Side-chain replacements in a minibinder against a bacterial peptidase A2 protein

The starting design was a helical minibinder of 93 residues, modelled with its first two helices lying across the strands of a bacterial peptidase A2 domain-containing protein.

Target sequence: MRFPYQGYPVRGPDGAHLTLLYRPVIPVRIIGPAGDALAYGLVDTGADDTLIPDRFLGPLGVRVASGGGATIGSVGGAVPVRYGTVDLELRRRGRSHCWSALVGFYAGNRVILGHTGFLEYVTASFNGQRRSLTLTPNGTAPPPTMSSP

Starting design: DYEKETFELMAKEFKEKYDKIKDMKWNAKDEKVLEELIKDQIKNMKEYSDDDLIDNYKNFIKWMYSQVKKNPNLSKEFKEKMMKLIDESLKEL

Structure prediction before any mutation:
């Protein structure tokens, strides 16, 4: 499955002028027992876990472990994370791949597609010249466990 | 429908990107960045524009036209360039 990068306007190194930052941000469907949501996720090889904003907990109906661990995804130190299980779905041009994933819920604003629950299940090819991401399932992902709501 | 939801997500993401920068004081370098952002949006949305989504695409393109036209912080030269590009995209449908 091939996805274009998304361009984000950011301040350049001089702090005064804009530039476009192109990142592998792709649409992903997140499926829980009570519902589903479609969101943009950043594919991030520097992230240990797949992370979902905790505002999704209610609409998805996901049960999380109490007293969950901390995940450090930045230079800022530990970020509180509560773990639960969802199905993740990628769809592109009539092709679909859906699997069960252990994900962390956190107080951030962006879905992060990290090693656990996402990158471990695909071969990823990042093409900087074309600004595109190619994802190929590697056959190791657990089968989906949620019914489509 | 997944394709419709993806289109709506793309439109929402662009509106958020534009809202963060629309009120800045624009220079020519910044206008070039906005041009590229608009071109990327048009390209990406054309990939999702099937027969069921053509009206959604046209409405979004008209919204972009309106936003460029009414923004007092953009140069006249840039507005004319971008409105022509956006209008040409409508005619290609």
């Amino acid at each position: 499955m091939r996805f274009p990068y998304q361009g984000y306007p950011v301040r350049g190194p001089d702090g005064a002028h804009l530039t476009l930052l192109y990142r592998p941000v792709i649409p992903v469907r997140i499926i829980g027992p009570a519902g589903d949501a479609l969101a943009y996720g950043l594919v991030d090889t520097g992230a240990d876990d797949t992370l979902i904003p905790d505002r999704f907990l209610g609409p998805l109906g996901v049960r999380v472990a109490s007293g969950g661990g901390a995940t450090i995804g930045s230079v800022g130190g530990a970020v509180p994370v509560r773990y639960g299980t969802v199905d993740l779905e990628l769809r592109r041009r009539g092709r679909s791949h859906c699997w069960s994933a252990l994900v962390g819920f956190y107080a951030g604003n962006r879905v992060i597609l990290g090693h656990t629950g996402f990158l471990e299940y695909v071969t990823a090819s990042f093409n900087g010249q074309r600004r595109s991401l190619t994802l190929t399932p590697n056959g190791t992902a657990p089968p989906p466990t949620m019914s489509s709501p | 429908d997944y394709e419709k939801e993806t289109f709506e997500l793309m439109a929402k993401e662009f509106k958020e990107k534009y809202d963060k920068i629309k009120d800045m004081k624009w220079n020519a370098k910044d206008e070039k960045v906005l041009e590229e952002l608009i071109k990327d949006q048009i390209k990406n949305m054309k990939e999702y524009s099937d027969d069921d989504l053509i009206d959604n695409y046209k409405n979004f393109i008209k919204w972009m036209y309106s936003q460029v036209k009414k923004n007092p912080n953009l140069s006249k030269e840039f507005k004319e360039k971008m409105m022509k590009l956006i209008d040409e995209s409508l005619k290609e449908l």

Binder helix 1 ran from the target's Arg29 and Leu38 past Tyr40 to Tyr8 and Pro9. The following loop and helix 2 gathered around the target's Leu18, and the far end of helix 2 reached its Arg92 and Arg93. All structures and effects reported here were computed, not measured. Each variant was built from the incumbent, the best design so far, and compared with it.

The first variant, Tyr2Ala, removed a helix 1 ring that lay against the target's Arg29, Leu38 and Arg91 and hydrogen-bonded to the Arg91 backbone. It was predicted to be tolerated, and the starting design stayed. Alanine touched only Arg91, suggesting that the ring's other contacts contributed little in this pose.

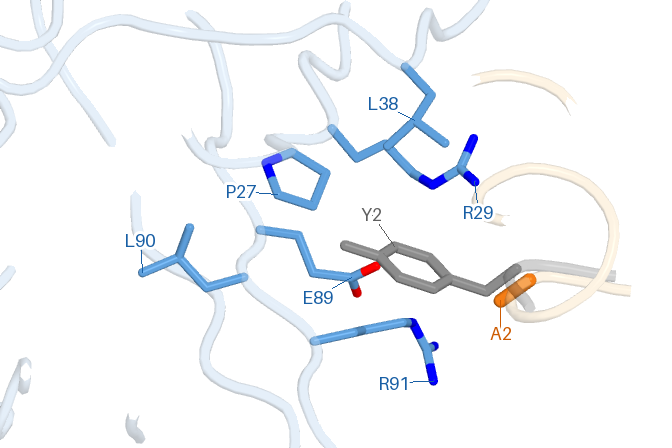
Tyr2Ala near target Arg29, Leu38 and Arg91, with the old side chain gray, the new one orange and target residues blue. Throughout, dashed lines are the polar contacts of just the one model drawn; the text follows the consensus of the predictions, so the two can differ.

Glu5Asp, Met10Trp and Met24Ile came together. In helix 1, Glu5 had a salt bridge to target Arg29 and Met10 grazed target Tyr40, while loop residue Met24 rested on target Leu18. Computed binding went down. The binder shifted, Asp5 lost the bridge, and Ile24 moved to target Arg11. Trp10 gained contacts with target Tyr8 and Tyr40, apparently too little to compensate.

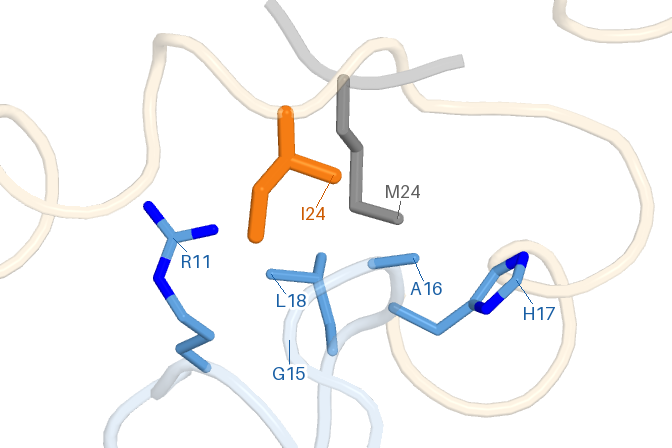
Met24Ile near target Arg11 and Leu18, with the old binder overlaid on the new pose.

Glu47Asp shortened the helix 2 acid that paired with the target's Arg92 and Arg93. The predicted effect was positive, and this variant became the incumbent. Asp47 kept both salt bridges and added a hydrogen bond from its backbone to Arg92 as the binder repositioned. The shorter side chain may have drawn the helix closer to the arginines.

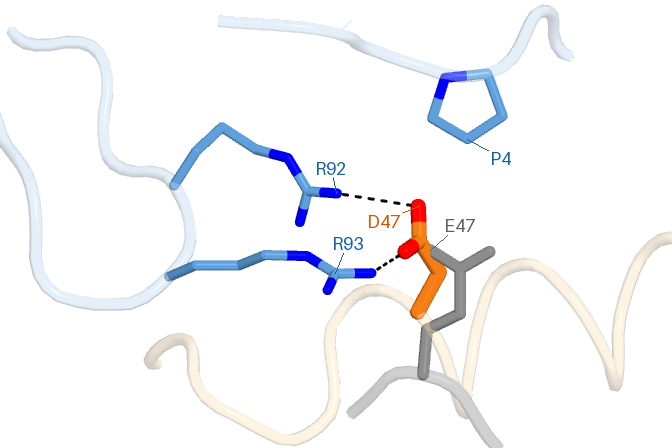
Glu47Asp with target Pro4, Arg92 and Arg93.

Leu53Tyr replaced a helix 3 leucine nestled against target Pro27 and Leu38. It was predicted to diminish binding. The pose changed and tyrosine found no lasting contact, perhaps because its rigid ring and polar tip fitted this nonpolar patch poorly.

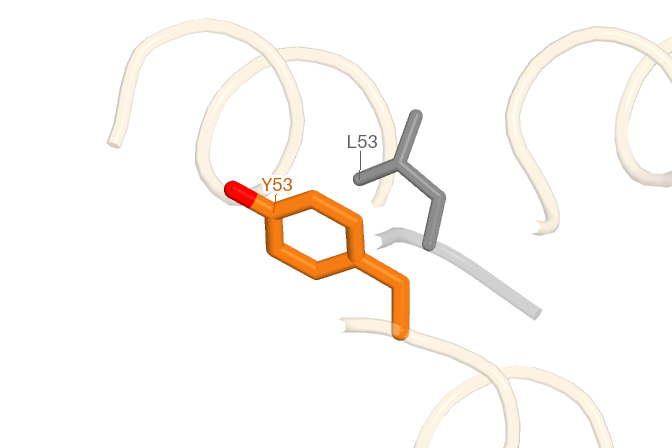
Leu53Tyr, with the old binder overlaid on the new pose and no target residue close enough to draw.

Asn27Ser altered a loop residue that only brushed target His17. Computed binding fell. Serine made no stable contact, and binder Met24 lost its hold on target Arg11. The neighbouring loop may have been disturbed, though the contacts give no clear explanation.

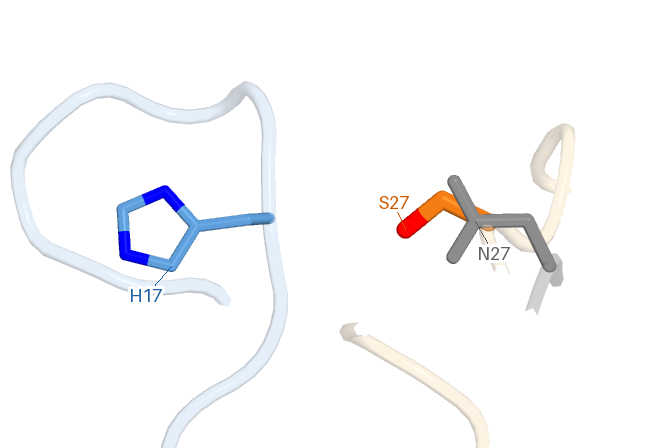
Asn27Ser beside target His17.

Phe14Ile exchanged a helix 1 ring that sat on target Pro9 for a branched side chain. This was predicted to be severely damaging. Ile14 touched target Gln6 and Tyr8 instead, and other helix 1 contacts rearranged. Aromatic faces pack well against proline, so losing that pairing was a plausible cause.

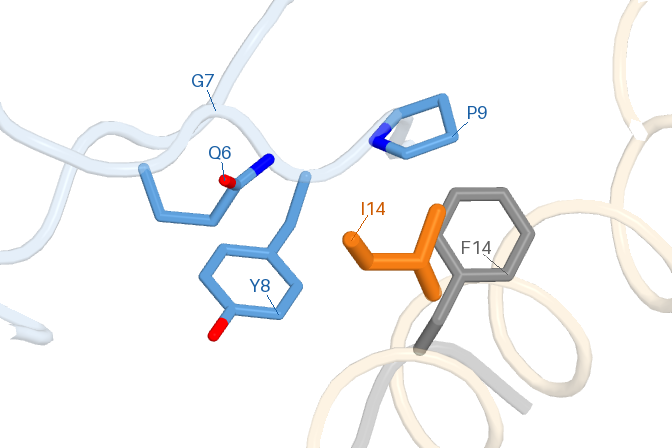
Phe14Ile with target Gln6, Tyr8 and Pro9.

The next variant combined Lys20Arg, Met24Leu and Leu37Val. The backbone of Lys20 hydrogen-bonded to target Arg11, Met24 now spanned target Arg11, Ala16, His17 and Leu18, and Leu37 in helix 2 covered target Gly7, Pro9 and Leu20. Computed binding dropped sharply. In a shifted pose, Arg20 had no persistent partner, Leu24 kept only Leu18, and Val37 only Leu20. Shorter nonpolar side chains probably left the surface less well covered.

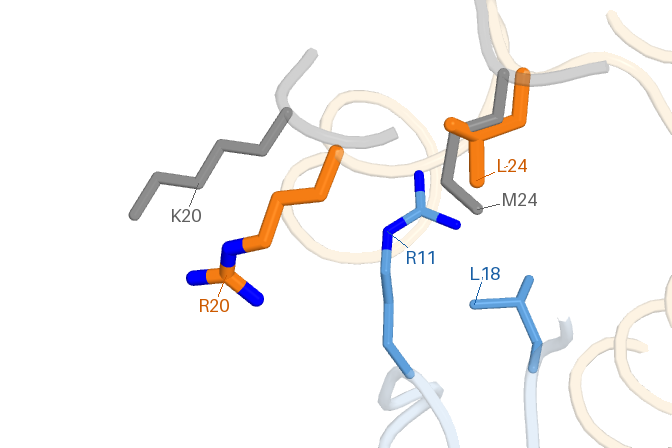
Met24Leu and Lys20Arg near target Arg11 and Leu18, with the old binder overlaid on the new pose.

Thr6Leu, Glu13Asp and Lys17Gln all fell in helix 1. Thr6 touched target Leu38 and Tyr40 and hydrogen-bonded to the Leu38 backbone. Glu13 bonded to target Tyr8 and Arg110, while Lys17 lay on Tyr8, close to the positive charges of target Arg23 and Arg110. The trio was predicted to boost binding and was carried forward. Leu6 retained the packing without the hydrogen bond, Asp13 bridged both arginines and also touched Tyr40, and neutral Gln17 stayed on Tyr8. Better charge matching probably helped, although no replacement was tested alone.

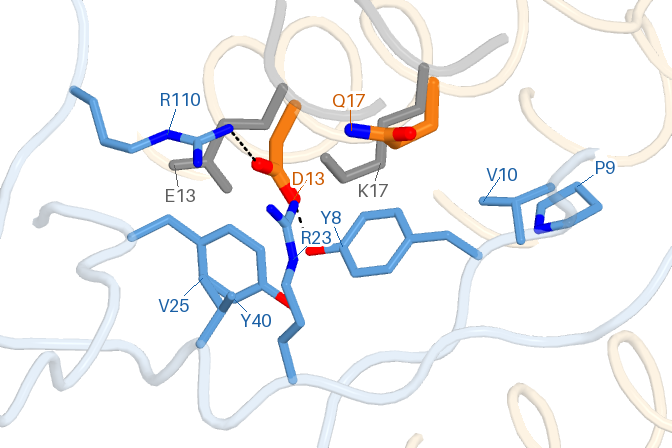
Glu13Asp and Lys17Gln with target Tyr8, Arg23, Tyr40 and Arg110.

Phe14Tyr, Ile21Tyr and Asn44Leu followed. Phe14 sat on target Pro9, Ile21 contacted target Pro9, Val10, Arg11 and Leu18, and Asn44 in helix 2 touched target Pro4 and hydrogen-bonded to the Tyr5 backbone. The predicted effect was negative. The binder moved, and Tyr14 left Pro9 despite being aromatic. Tyr21 gained a hydrogen bond to the Pro9 backbone but lost Val10 and Arg11, while Leu44 traded its hydrogen bond for packing on target Gln6. Any of these losses could have mattered.

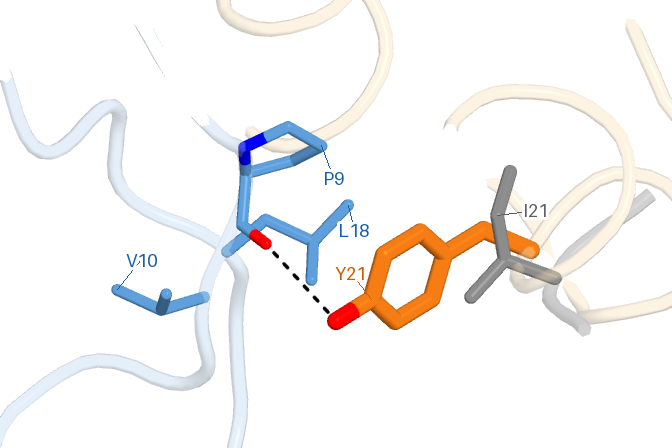
Ile21Tyr with target Pro9, Val10 and Leu18, with the old binder overlaid on the new pose.

Leu37Trp, Asp55Pro and Asp87Glu changed the leucine over target Gly7, Pro9 and Leu20, plus two acids in helices 3 and 4 that lacked regular target contact. The combination was predicted to be damaging. In an altered pose, Trp37 kept Pro9 and Leu20 and hydrogen-bonded to the Gly7 backbone. The other two positions stayed out of contact, though proline could have strained helix 3.

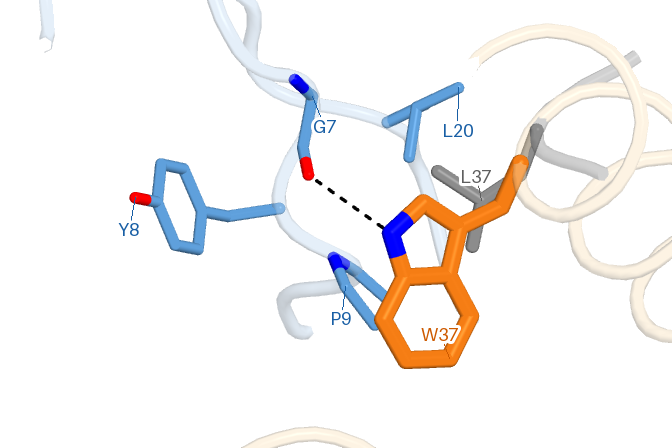
Leu37Trp with target Gly7, Pro9 and Leu20.

Leu37Trp was then tried alone at the same Gly7, Pro9 and Leu20 patch of the target. Computed binding went down, so the other two replacements were not needed for a loss. Tryptophan made the same hydrogen bond, but binder Leu6 and Met10 came off target Tyr40. The large ring may have hindered seating elsewhere, making the extra bond a poor trade.

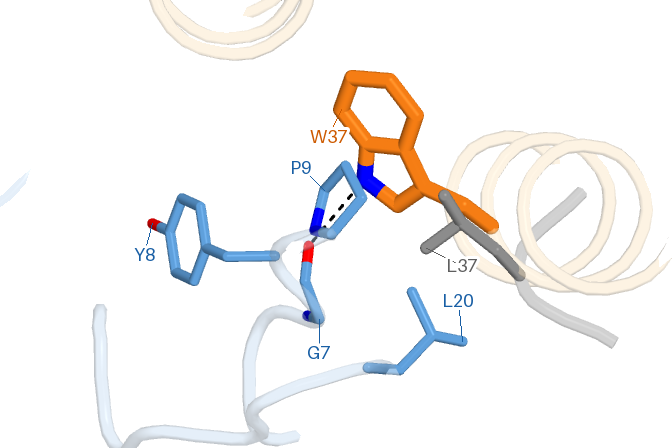
Leu37Trp as a single replacement, with target Gly7, Pro9 and Leu20.

Met24Ile, also on its own, changed the loop residue spanning target Arg11, Ala16, His17 and Leu18. It was predicted to diminish binding. The pose shifted and isoleucine reached only Leu18. Together with the earlier isoleucine and leucine variants, this suggested that methionine's length and flexibility suited the site.

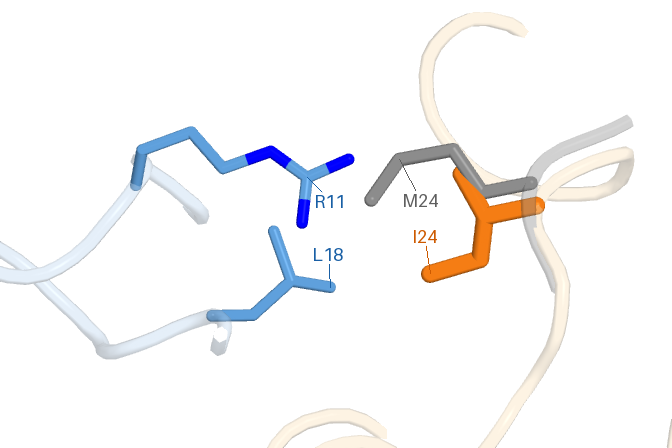
Met24Ile near target Arg11 and Leu18, with the old binder overlaid on the new pose.

Glu16Trp, Asn44Ser and Asp47Tyr replaced three polar residues. Glu16 in helix 1 paired with target Arg110, Asn44 met target Pro4 and the Tyr5 backbone, and Asp47 paired with target Arg92 and Arg93. The predicted effect was strongly negative. With the binder displaced, Trp16 and Ser44 had no firm contacts and Tyr47 made only a hydrogen bond to Arg93. Removing acids from two arginine sites at once was probably costly.

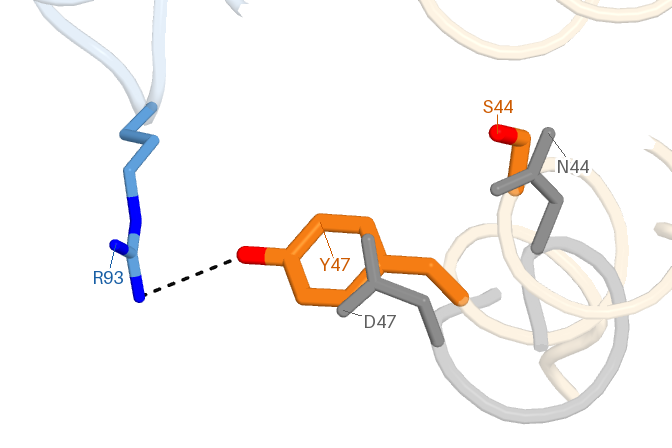
Asp47Tyr and Asn44Ser with target Arg93, with the old binder overlaid on the new pose.

Glu5Leu, Asp40Leu and Asp51Gln neutralized three acids. Glu5 now only skimmed target Ala37, Leu38 and Phe56, and Asp40 in helix 2 leaned on target Tyr22. Loop residue Asp51 had a salt bridge to target Arg92 and a hydrogen bond to the Arg93 backbone. Computed binding declined. The pose moved, Leu5 remained marginal and Leu40 kept Tyr22, but Gln51 lost both interactions, making it the likeliest contributor.

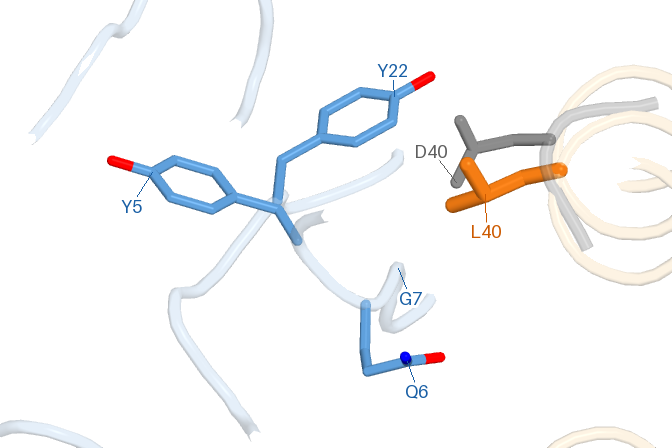
Asp40Leu with target Gln6, Gly7 and Tyr22.

Asp13Glu, Asp30Thr and Asp51Glu were combined next. Asp13 bridged target Arg23 and Arg110, Asp30 in helix 2 hydrogen-bonded to target His17 and the Leu18 backbone, and Asp51 held target Arg92 and Arg93. They were predicted to be damaging. In the shifted complex, Glu13 kept target Tyr8 and Tyr40 but neither salt bridge, Thr30 packed without hydrogen bonds, and Glu51 lost contact. Both glutamates preserved the charge, so side-chain length appeared to matter too.

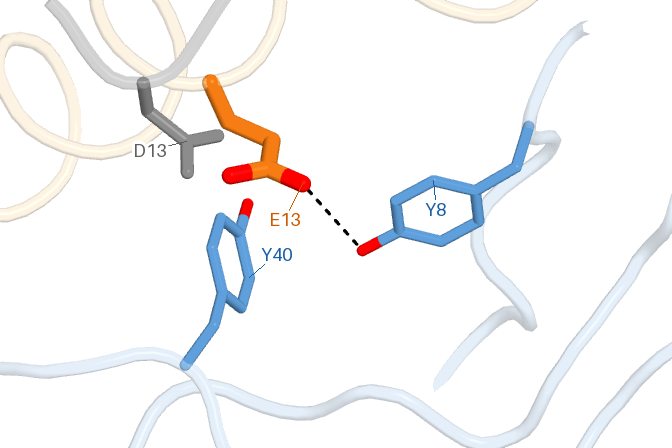
Asp13Glu with target Tyr8 and Tyr40, with the old binder overlaid on the new pose.

Tyr2Arg, Leu34Phe and Leu53Met touched three helices. Tyr2 now hydrogen-bonded to target Arg29 and lay along Asp36, Ala37 and Leu38. Leu34 rested on target Leu18, and Leu53 on target Pro27 and Leu38. Computed binding fell steeply. Arg2 paired with Asp36 but put a positive charge beside Arg29, Phe34 switched to target Pro9, and Met53 kept its contacts and added target Tyr40. Since alanine had been tolerated at position 2, repulsion or leaving Leu18 seemed likelier causes than loss of the ring.

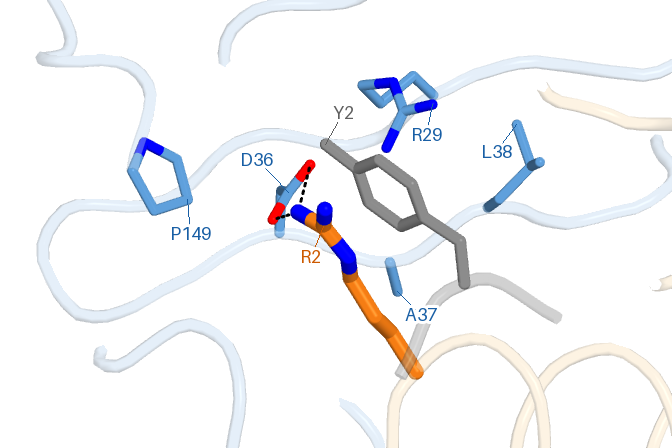
Tyr2Arg with target Arg29, Asp36, Ala37 and Leu38.

Leu6Phe, Leu9Asn and Lys20Thr lay along helix 1, where Leu6 met target Leu38 and Tyr40, Leu9 met target Ala39, and Lys20 grazed target Arg11. The predicted effect was neutral, and the incumbent stayed. Phe6 extended its packing to target Pro27 and Ala39, Asn9 hydrogen-bonded to target Arg55 and the Leu38 backbone, and the backbone of Thr20 bonded to Arg11. The cost of stripping water from polar groups may have offset these gains.

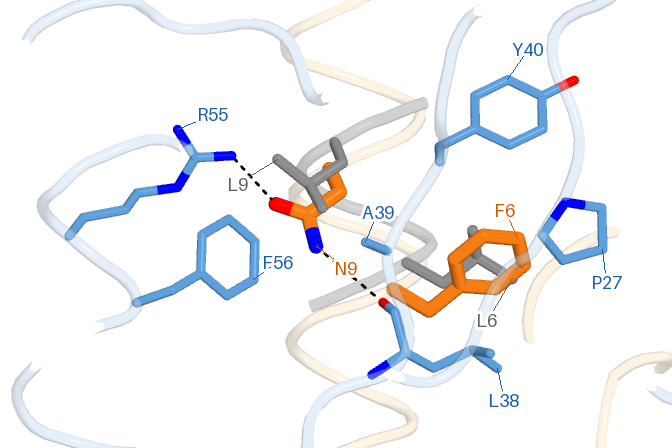
Leu6Phe and Leu9Asn with target Pro27, Leu38, Ala39, Tyr40 and Arg55.

Tyr18Leu replaced a helix 1 ring that made only glancing contact with target Pro9. It was predicted to diminish binding greatly. Leucine had no lasting target contact, and the binder shifted. So small a contact does not explain the result, and the tyrosine may instead have supported the binder's own fold.

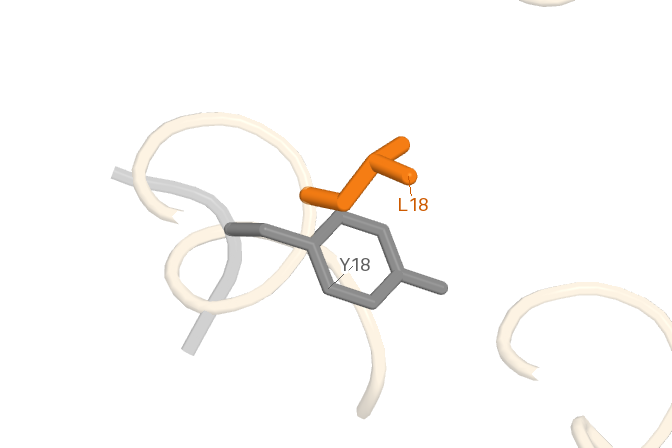
Tyr18Leu, with the old binder overlaid on the new pose and no target residue close enough to draw.

The best design overall carried Thr6Leu, Glu13Asp, Lys17Gln and Glu47Asp. Its computed binding was far better than the starting design's, and its interface was predicted with confidence.

Final design: DYEKELFELMAKDFKEQYDKIKDMKWNAKDEKVLEELIKDQIKNMKDYSDDDLIDNYKNFIKWMYSQVKKNPNLSKEFKEKMMKLIDESLKEL

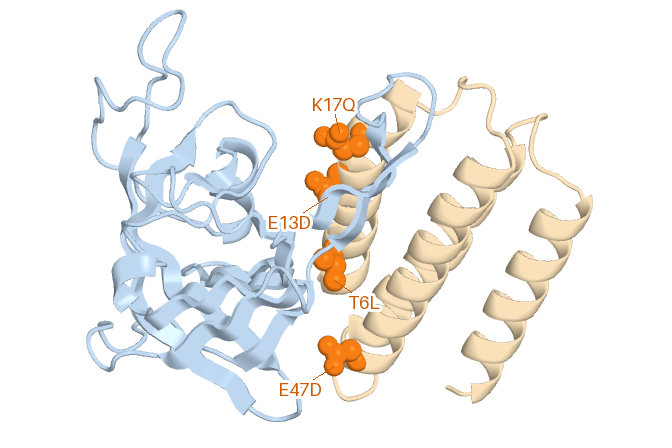
The final complex, with the target pale blue, the binder pale orange and the side chains that differ from the start as orange spheres.

The predictions favored acids facing the target's two arginine clusters: binder Asp47 and Asp51 at Arg92 and Arg93, and binder Asp13 and Glu16 at the Arg23 and Arg110 site, with neutral Gln17 nearby. Aspartate was preferred to glutamate at positions 13, 47 and 51, although only position 47 was tested alone.

They also favored closely fitted nonpolar side chains: binder Phe14, Ile21 and Leu37 around target Pro9, binder Met24 and Leu34 at target Leu18, and binder Leu53 at target Pro27 and Leu38. Binder Asp30 and Asn44 supplied hydrogen bonds to the target backbone, and binder Tyr18 and Asn27 were worth keeping despite their scant contacts. Positions 2, 6, 9 and 20 allowed some variation. The changes to avoid, as modelled, were positive charges beside target arginines, large rings at positions 37 and 53, and branched side chains at positions 14 and 24.